# Side-chain edits in a minibinder against a MobB domain protein

The starting design is a 67-residue minibinder with two β-strands and two helices. It sits against a molybdopterin-guanine dinucleotide biosynthesis protein B (MobB) domain-containing protein from *Lentilactobacillus farraginis*.

Target sequence: MVVTLQVIGYKNSGKTTVITAFIRELTRRHISVSVIKHSSHEIELDVAGTDTAQFTAAGAASTVLKTASTLYYQQPTTVQLTAADIMTGLPQKSAVVLIEGFKTDPFPKLALLKKPTDRQRLARYQPIVETASLFSPELLFQNESFGVSTITQWFIHEFLPKELTHDRFSHPF

Starting binder sequence: SGEVNAEVIYDSEEEFFLLKLTSDSNEAILEMFRGFIRFMRSRYGGEIGFPSEEELEAIIEELRRLN

Computed backbone of the complex, before any changes:
Amino acid sequence: MVVTLQVIGYKNSGKTTVITAFIRELTRRHISVSVIKHSSHEIELDVAGTDTAQFTAAGAASTVLKTASTLYYQQPTTVQLTAADIMTGLPQKSAVVLIEGFKTDPFPKLALLKKPTDRQRLARYQPIVETASLFSPELLFQNESFGVSTITQWFIHEFLPKELTHDRFSHPF
Amino acid sequence: SGEVNAEVIYDSEEEFFLLKLTSDSNEAILEMFRGFIRFMRSRYGGEIGFPSEEELEAIIEELRRLN
Repeated sequence: MVVTLQVIGYKNSGKTTVITAFIRELTRRHISVSVIKHSSHEIELDVAGTDTAQFTAAGAASTVLKTASTLYYQQPTTVQLTAADIMTGLPQKSAVVLIEGFKTDPFPKLALLKKPTDRQRLARYQPIVETASLFSPELLFQNESFGVSTITQWFIHEFLPKELTHDRFSHPF
Repeated sequence: SGEVNAEVIYDSEEEFFLLKLTSDSNEAILEMFRGFIRFMRSRYGGEIGFPSEEELEAIIEELRRLN
């Protein structure tokens, strides 16, 4: 069973910062993780398959590039993709999937607040299982997390199943 | 299949997505790529111009030779 968490918030709310911290901690604990991103500012996708690039081609609009350990596939599309379909198309061997954005997908969400209006504007993107902030502790209720360290502790100790964080006699994943 | 790390970046403003598959096993990468394209084509093929089955297998054969 794959544990899935979406991290949502408006631009510059710290989604990438939080996801990076989660990945770092999962890696330290030898917990495998995959990431799905919805980027509104991913401008450069000319991947650096330079000296080891083996192949570029193929369908009218799409491009494949392969290096020794990595495949990159770029597909033009005007259709809105869902994180759910992406996950179905990528059979996951990872214990954890982190999703940056995709607010309308149905997975459990951590909502990051930065501006006073964010809570109300994000509230329609349920299910929100935690609300937090990197920048604006005054927007938080008493039980909500402020700062990357506290948010990461919530993720590890409150969100993840105990089987992943207490691997004593635990089996299977 | 081997251990494959997957990242998908979907950019609605620039109108594309990028799939990045990373593994020590070339065959694991190619199998996940094949499965992904087949699924996405079945799900979105009327709206997104994914490679046909012939094109997909040709791409995979070429990538396999280049390992």

All structures here are computed rather than measured, as is every judgment that an edit strengthens, weakens or preserves binding.

The binder's first strand forms backbone hydrogen bonds with target Val35, Lys37 and Ser39, while its second pairs along target Ser69 to Thr77. Its first helix covers target Leu71, Tyr73, Leu81 and Leu90, and its second reaches target Phe55. Each mutant is made from, and compared with, the best design so far.

## 1. K20L+E47V

According to the structural model, K20L+E47V leaves binding essentially unaffected. Leu20, on the binder's second strand, keeps the lysine's contact with target Tyr72 but loses Thr70. Binder Val47, in a loop, rests on target Val79 as the glutamate did. Neither charge appears necessary, and the starting design is retained.

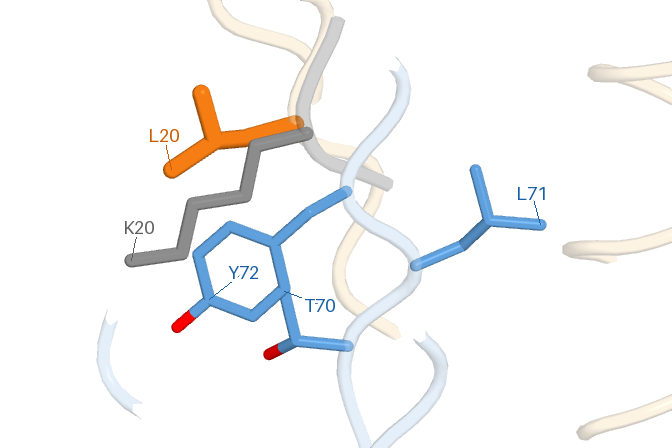
K20L beside target Thr70, Leu71 and Tyr72, with the old side chain gray, the new one orange and target residues blue. Only one of the repeated predictions is pictured each time, with dashes for its possible hydrogen bonds; some don't hold up in repeat predictions, and the text doesn't count them.

## 2. L19Y+L63F

The L19Y+L63F substitutions reduce predicted affinity and are discarded. Tyr19, on the binder's second strand, still touches target Tyr73 and Leu90, but binder Phe17 and Met32, respectively, lose those partners. Phe63, in the second helix, exchanges target Phe55 and Val64 for Leu71. Either larger ring could be crowding its neighbors.

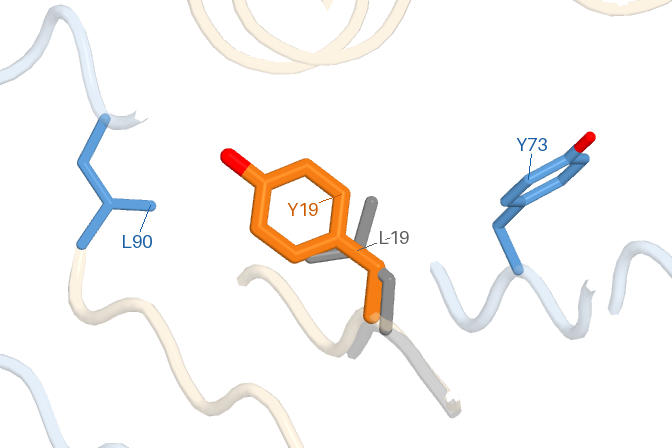
L19Y with target Tyr73 and Leu90.

## 3. F50L+E62D

With F50L+E62D, modelled target engagement improves, making this the best design so far. Binder Leu50, in a loop, lies against target Gln75 as the phenylalanine did. Asp62, in the second helix, only grazes target Phe55, and binder Leu19 loses side-chain contacts. The contacts do not explain the gain, and neither edit can be credited alone.

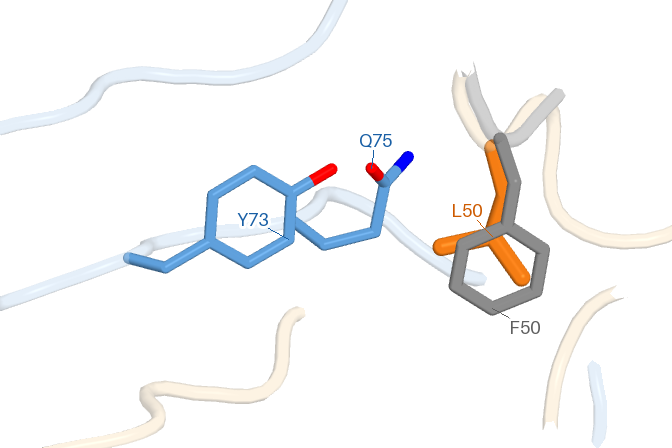
F50L near target Tyr73 and Gln75.

## 4. I9V+L63F

The I9V+L63F mutant is predicted to bind about as well and is not kept. Val9, on the binder's first strand, still meets target Lys37 despite its smaller size. Binder Phe63 again trades target Phe55 and Val64 for Leu71. Its tolerance here casts suspicion on L19Y in mutant 2, although the backgrounds differ.

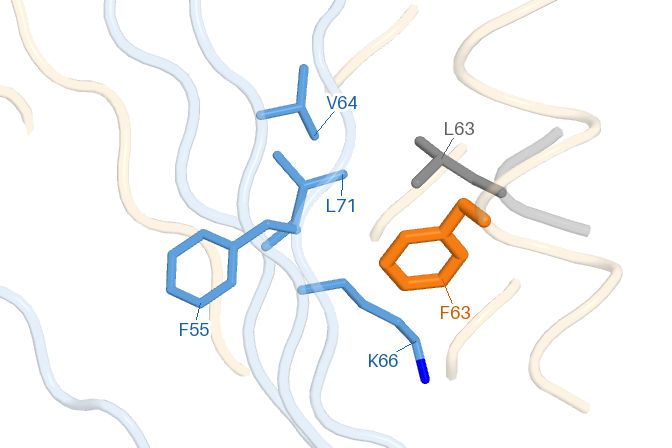
L63F among target Phe55, Val64, Lys66 and Leu71.

## 5. E15I+I29Q

The computed verdict on E15I+I29Q is strongly destabilizing for binding, and both edits are dropped. Ile15, on the binder's second strand, keeps its backbone bond to target Thr77 and adds packing on Thr77 and Thr78. Gln29, in the first helix, hydrogen-bonds to target Lys66 and the Ser69 backbone. These bonds may not repay the cost of placing a polar amide against target Leu71, where isoleucine sat, though E15I could also contribute.

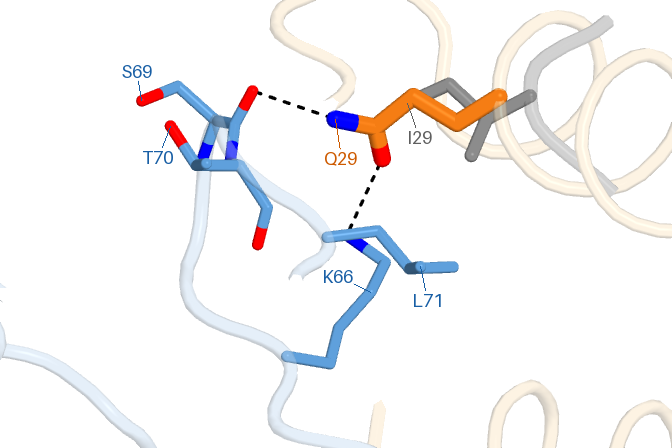
I29Q with target Lys66, Ser69, Thr70 and Leu71.

## 6. E13D+F39Y

In the model, E13D+F39Y makes little difference to binding and is set aside. Binder loop residue 13 only brushes target Ser40 as either acid. Tyr39, in the first helix, stays on target Thr88 and Gly89 but leaves Asp85, so the added hydroxyl seems tolerated without being useful.

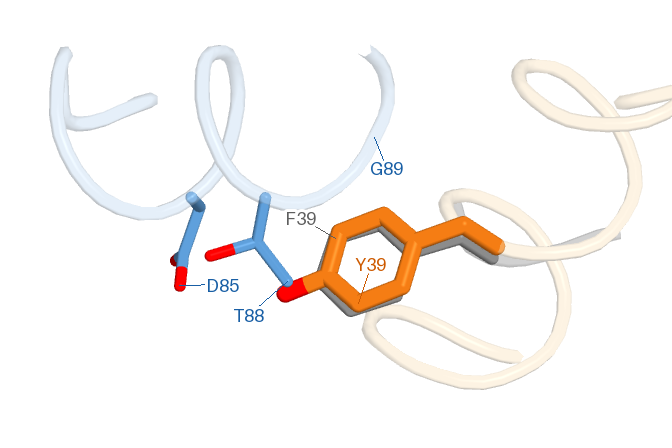
F39Y beside target Asp85, Thr88 and Gly89.

## 7. Y10N+Y44V

The Y10N+Y44V substitutions lower predicted affinity and are rejected. Tyr10, on the binder's first strand, packs against target His38, Gln80, Leu81 and Phe102, and asparagine gives up all of this packing. Val44, in the first helix, retains target Val79 but loses Leu81 and the hydrogen bond to Asp85. Both replacements are probably too short to fill the space the rings occupied.

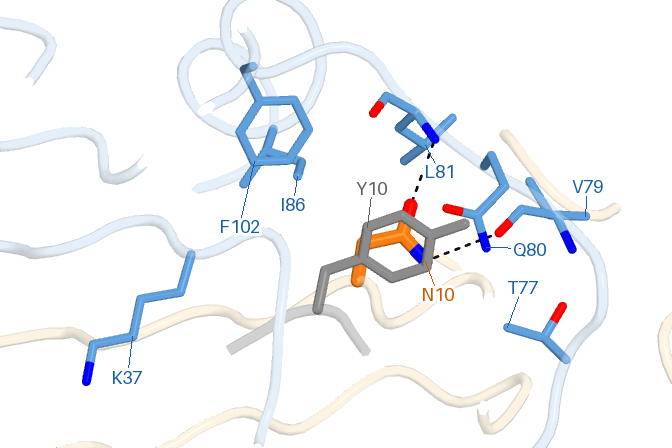
Y10N among target Lys37, Val79, Gln80, Leu81 and Phe102.

## 8. E3D+A6Y

Computed engagement rises with E3D+A6Y, which becomes the best design so far. Binder loop residue 3 hardly reaches the target in either form. On the first strand, Ala6 packed only against target Leu90, whereas Tyr6 also covers Ser34, Ile36 and Gln92. Neighboring binder Asn5 gains a hydrogen bond to target Ser94. The ring plausibly fills a partly hydrophobic surface that alanine left open, although the edits are not tested separately.

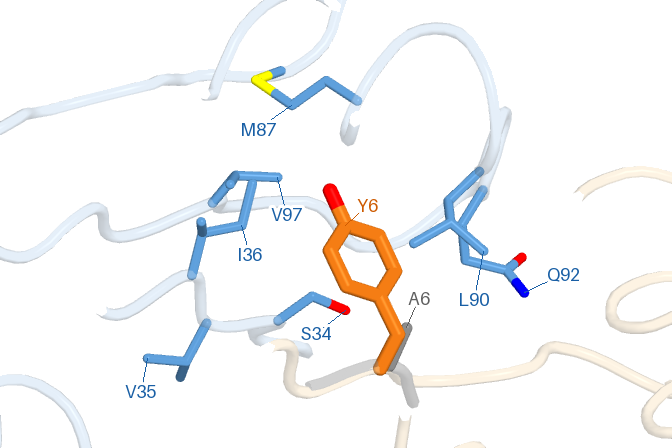
A6Y with target Ser34, Ile36, Leu90 and Gln92.

## 9. T22V+R43K

The T22V+R43K mutant is expected to bind comparably, so the best design so far stands. Residue 22, on the binder's second strand, skims target Ser69 and Thr70 with or without its hydroxyl. Lys43, in the first helix, preserves the arginine's salt bridge to target Asp85, suggesting that either positive side chain serves.

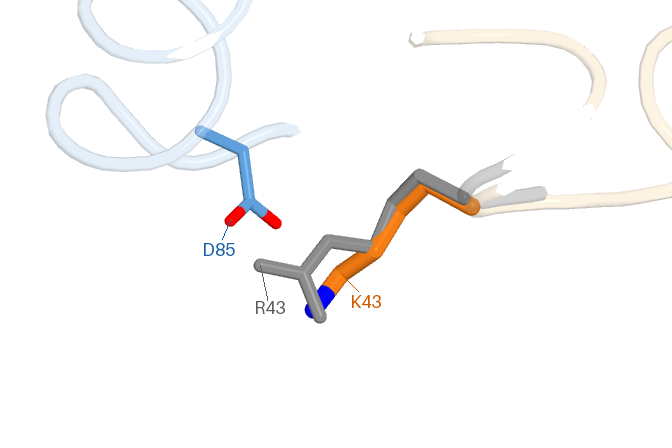
R43K opposite target Asp85.

## 10. L19N+F36L

L19N+F36L is computed to be severely destabilizing for binding and is discarded. No reliable bound arrangement emerges, so the new contacts are unknown. Previously, Leu19 on the binder's second strand and Phe36 in its first helix both met target Leu90. A polar residue at one position and a smaller one at the other may undermine this hydrophobic cluster or the binder's own fold.

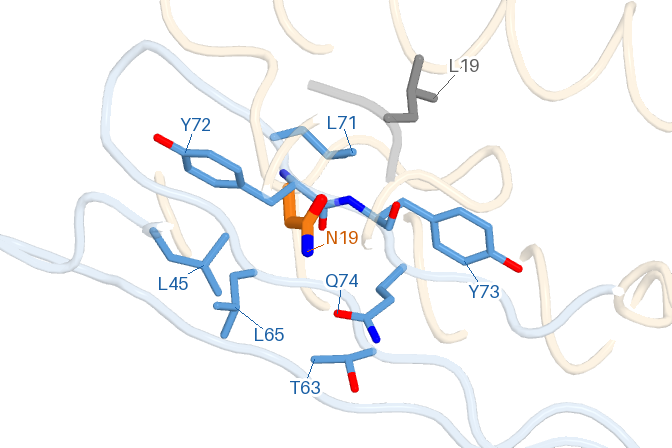
L19N laid onto the earlier design's pose, near target Leu71, Tyr72, Tyr73 and Gln74.

## 11. E7N+D62E

According to the model, E7N+D62E leaves binding much as it was, and neither edit is kept. Asn7, on the binder's first strand, loses the salt bridge to target Lys37, which therefore seems dispensable. Restoring binder Glu62 removes steady contact with target Phe55. This hints that F50L mattered more in mutant 3, without isolating it.

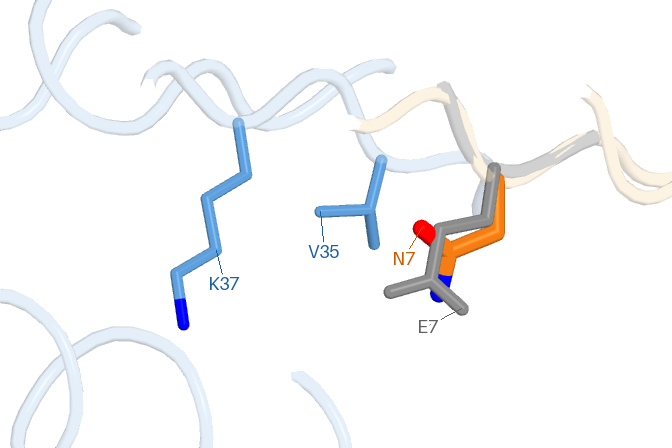
E7N beside target Val35 and Lys37.

## 12. E13R+L18V

The E13R+L18V substitutions are neutral for predicted affinity and are not adopted. Binder residue 13 has no lasting target contact with either charge. Val18, on the second strand, reaches target Ile43 and Gln74 just as leucine does, so the extra length appears unnecessary.

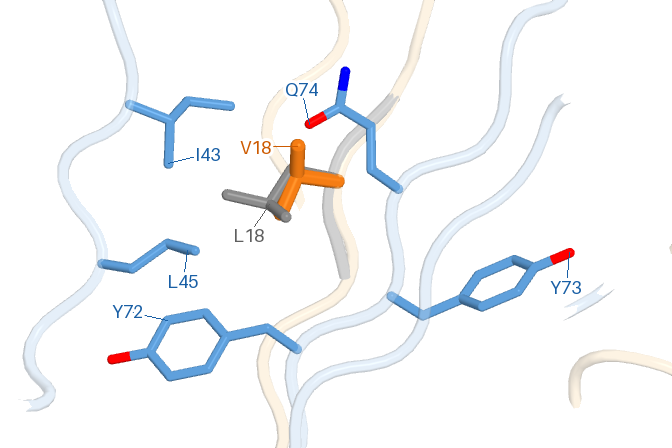
L18V with target Ile43, Tyr72 and Gln74.

## 13. F17W+G49P

Modelled engagement falls with F17W+G49P, and the pair is dropped. Trp17, on the binder's second strand, keeps target Tyr73, Gln75 and Leu81 and adds Thr77, but binder Tyr10 loses target Phe102. In the loop, binder Pro49 touches target Ala60 and forfeits the glycine's backbone hydrogen bond to Gln75. Crowding by tryptophan or proline's rigid backbone, which lacks an amide hydrogen, could be responsible.

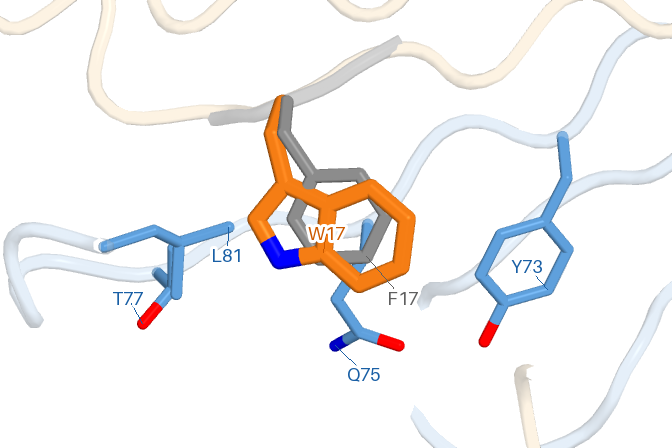
F17W among target Tyr73, Gln75, Thr77 and Leu81.

## 14. V4H+D62M

The V4H+D62M mutant is predicted to bind about equally well and is set aside. Binder His4 replaces a valine that scarcely met the target, adding contact with target Lys93 and a backbone hydrogen bond to Ser94. Binder Met62 lies on target Phe55, as aspartate does. Contacts lost by binder Met32 and Ile48 may offset any gain.

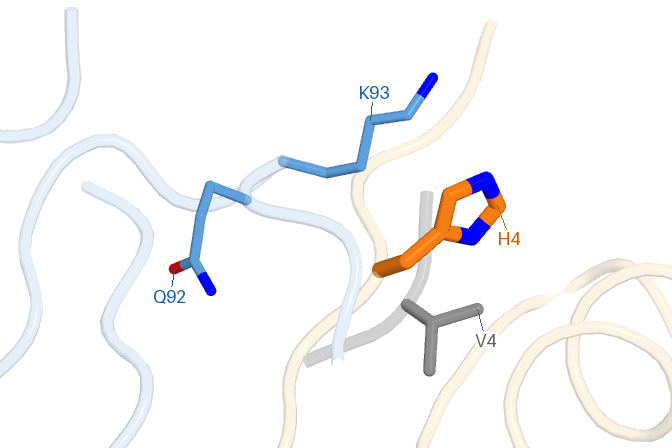
V4H near target Gln92 and Lys93.

## 15. N5H+V8M

The computed verdict on N5H+V8M, both on the binder's first strand, is neutral, and neither is retained. His5 preserves the hydrogen bond to target Ser94 and adds contact with Ser32. Met8 keeps the strand pairing and extends from target Ile86 to Ile36. The site apparently has room for a longer nonpolar side chain.

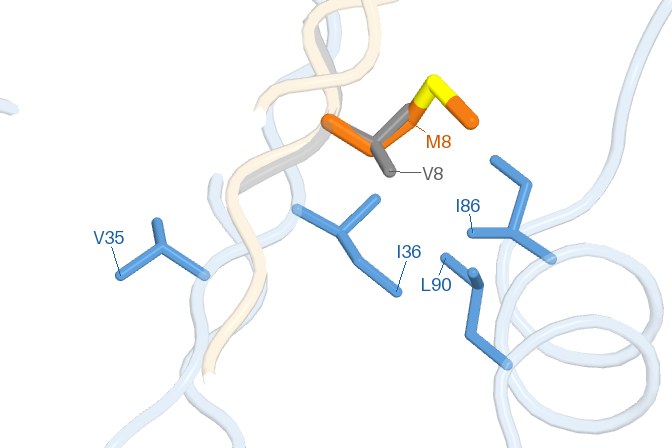
V8M with target Val35, Ile36, Ile86 and Leu90.

## 16. V8K+Y10Q

According to the structural model, V8K+Y10Q greatly decreases binding, so it is rejected. Both first-strand positions lose steady target contact, and the binder shifts, with its Phe16 now pairing with target Ser39. The original pose would put a charge against target Ile86 and remove the ring from beside Leu81 and Phe102. Either cost could drive the move.

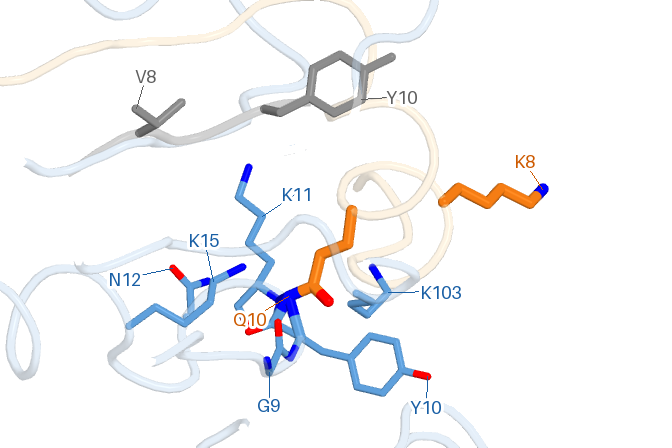
V8K+Y10Q with the old binder laid onto the new pose, near target Gly9, Tyr10, Lys11, Asn12, Lys15 and Lys103.

## 17. L18A+I59L

The L18A+I59L substitutions leave predicted affinity about level and are not carried forward. Even alanine at binder position 18 touches target Ile43 and Gln74, along with Tyr72. Leu59, in the binder's second helix, moves from target Phe55 to Val64, exchanging one nonpolar partner for another.

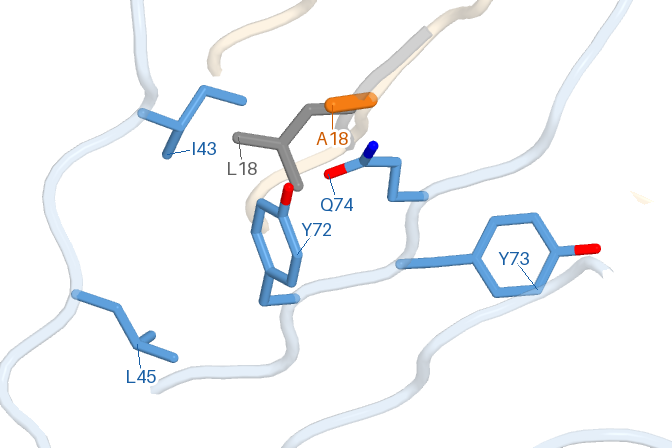
L18A with target Ile43, Tyr72 and Gln74.

## 18. Y6F+N26T

Computed engagement with Y6F+N26T is comparable to that of the best design so far, which stays. Binder Phe6 keeps the tyrosine's packing and adds target Val97, suggesting that the ring matters more than the hydroxyl. Thr26, in the first helix, replaces a hydrogen bond to target Lys66 with simple packing.

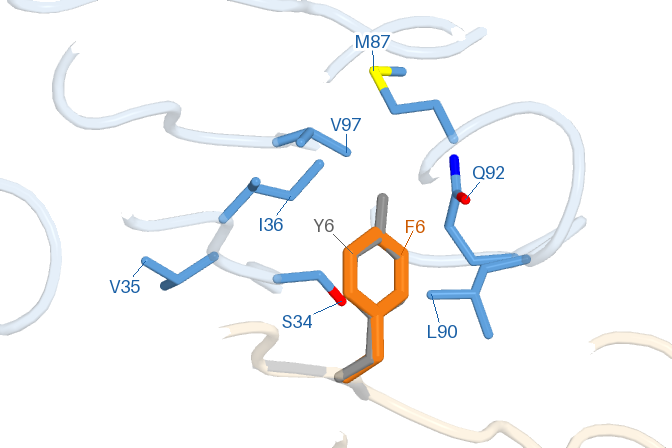
Y6F among target Ser34, Ile36, Leu90, Gln92 and Val97.

## 19. E13D+L18A

The E13D+L18A mutant is expected to bind about as well and is not kept. Binder Asp13, like the glutamate, makes no steady contact, while Ala18 keeps target Ile43 but loses Gln74. Side-chain size at position 18 again seems to matter little.

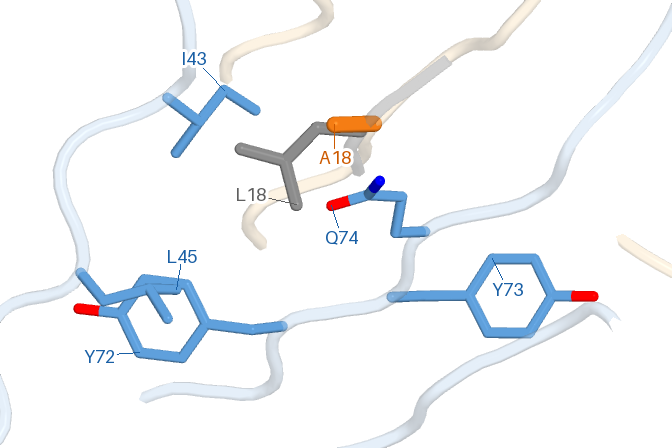
L18A beside target Ile43, Leu45 and Gln74.

## What this target wants from a binder

The best design overall is mutant 8, carrying E3D+A6Y+F50L+E62D. It is predicted to bind far better than the starting design, and its interface is modelled with confidence.

Final binder sequence: SGDVNYEVIYDSEEEFFLLKLTSDSNEAILEMFRGFIRFMRSRYGGEIGLPSEEELEAIIEDLRRLN

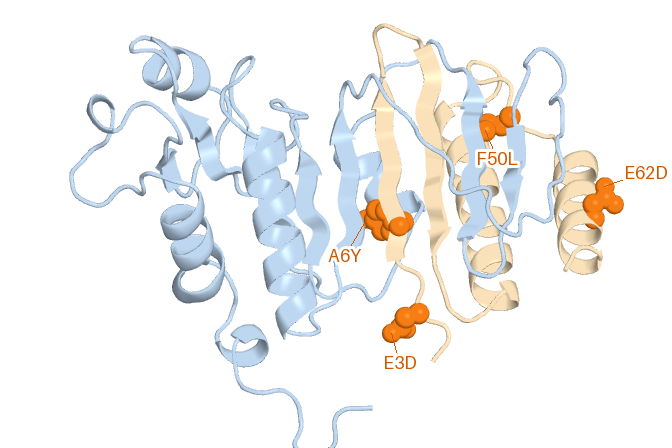
The final complex, with the target pale blue, the binder pale orange and side chains that differ from the start as orange spheres.

The predictions favor a binder whose strands pair with target Val35 to Ser39 and Ser69 to Thr77, with hydrophobic side chains covering the adjoining surface. Because the edits come in pairs, preferences at single positions remain inferences.

On the binder's first strand, the favored residues are tyrosine or phenylalanine at 6 against target Ile36 and Leu90, valine or methionine at 8 against Ile86, and tyrosine at 10 against Leu81 and Phe102. Elsewhere, the best-scoring models keep binder Phe17 on target Tyr73, Leu19 and Phe36 on Leu90, Ile29 on Leu71, and Gly49 and Leu50 beside Gln75. Binder Tyr44 and a positive residue at 43 complement target Asp85. Binder positions 13, 18 and 62 accept varied side chains.

The predictions argue against polar replacements at binder positions 8, 10, 19 and 29, and more tentatively against extra bulk at 17 or 19, smaller residues at 36 or 44, and proline at 49. Added contacts alone do not ensure better predicted binding, especially when they come at the expense of this hydrophobic packing.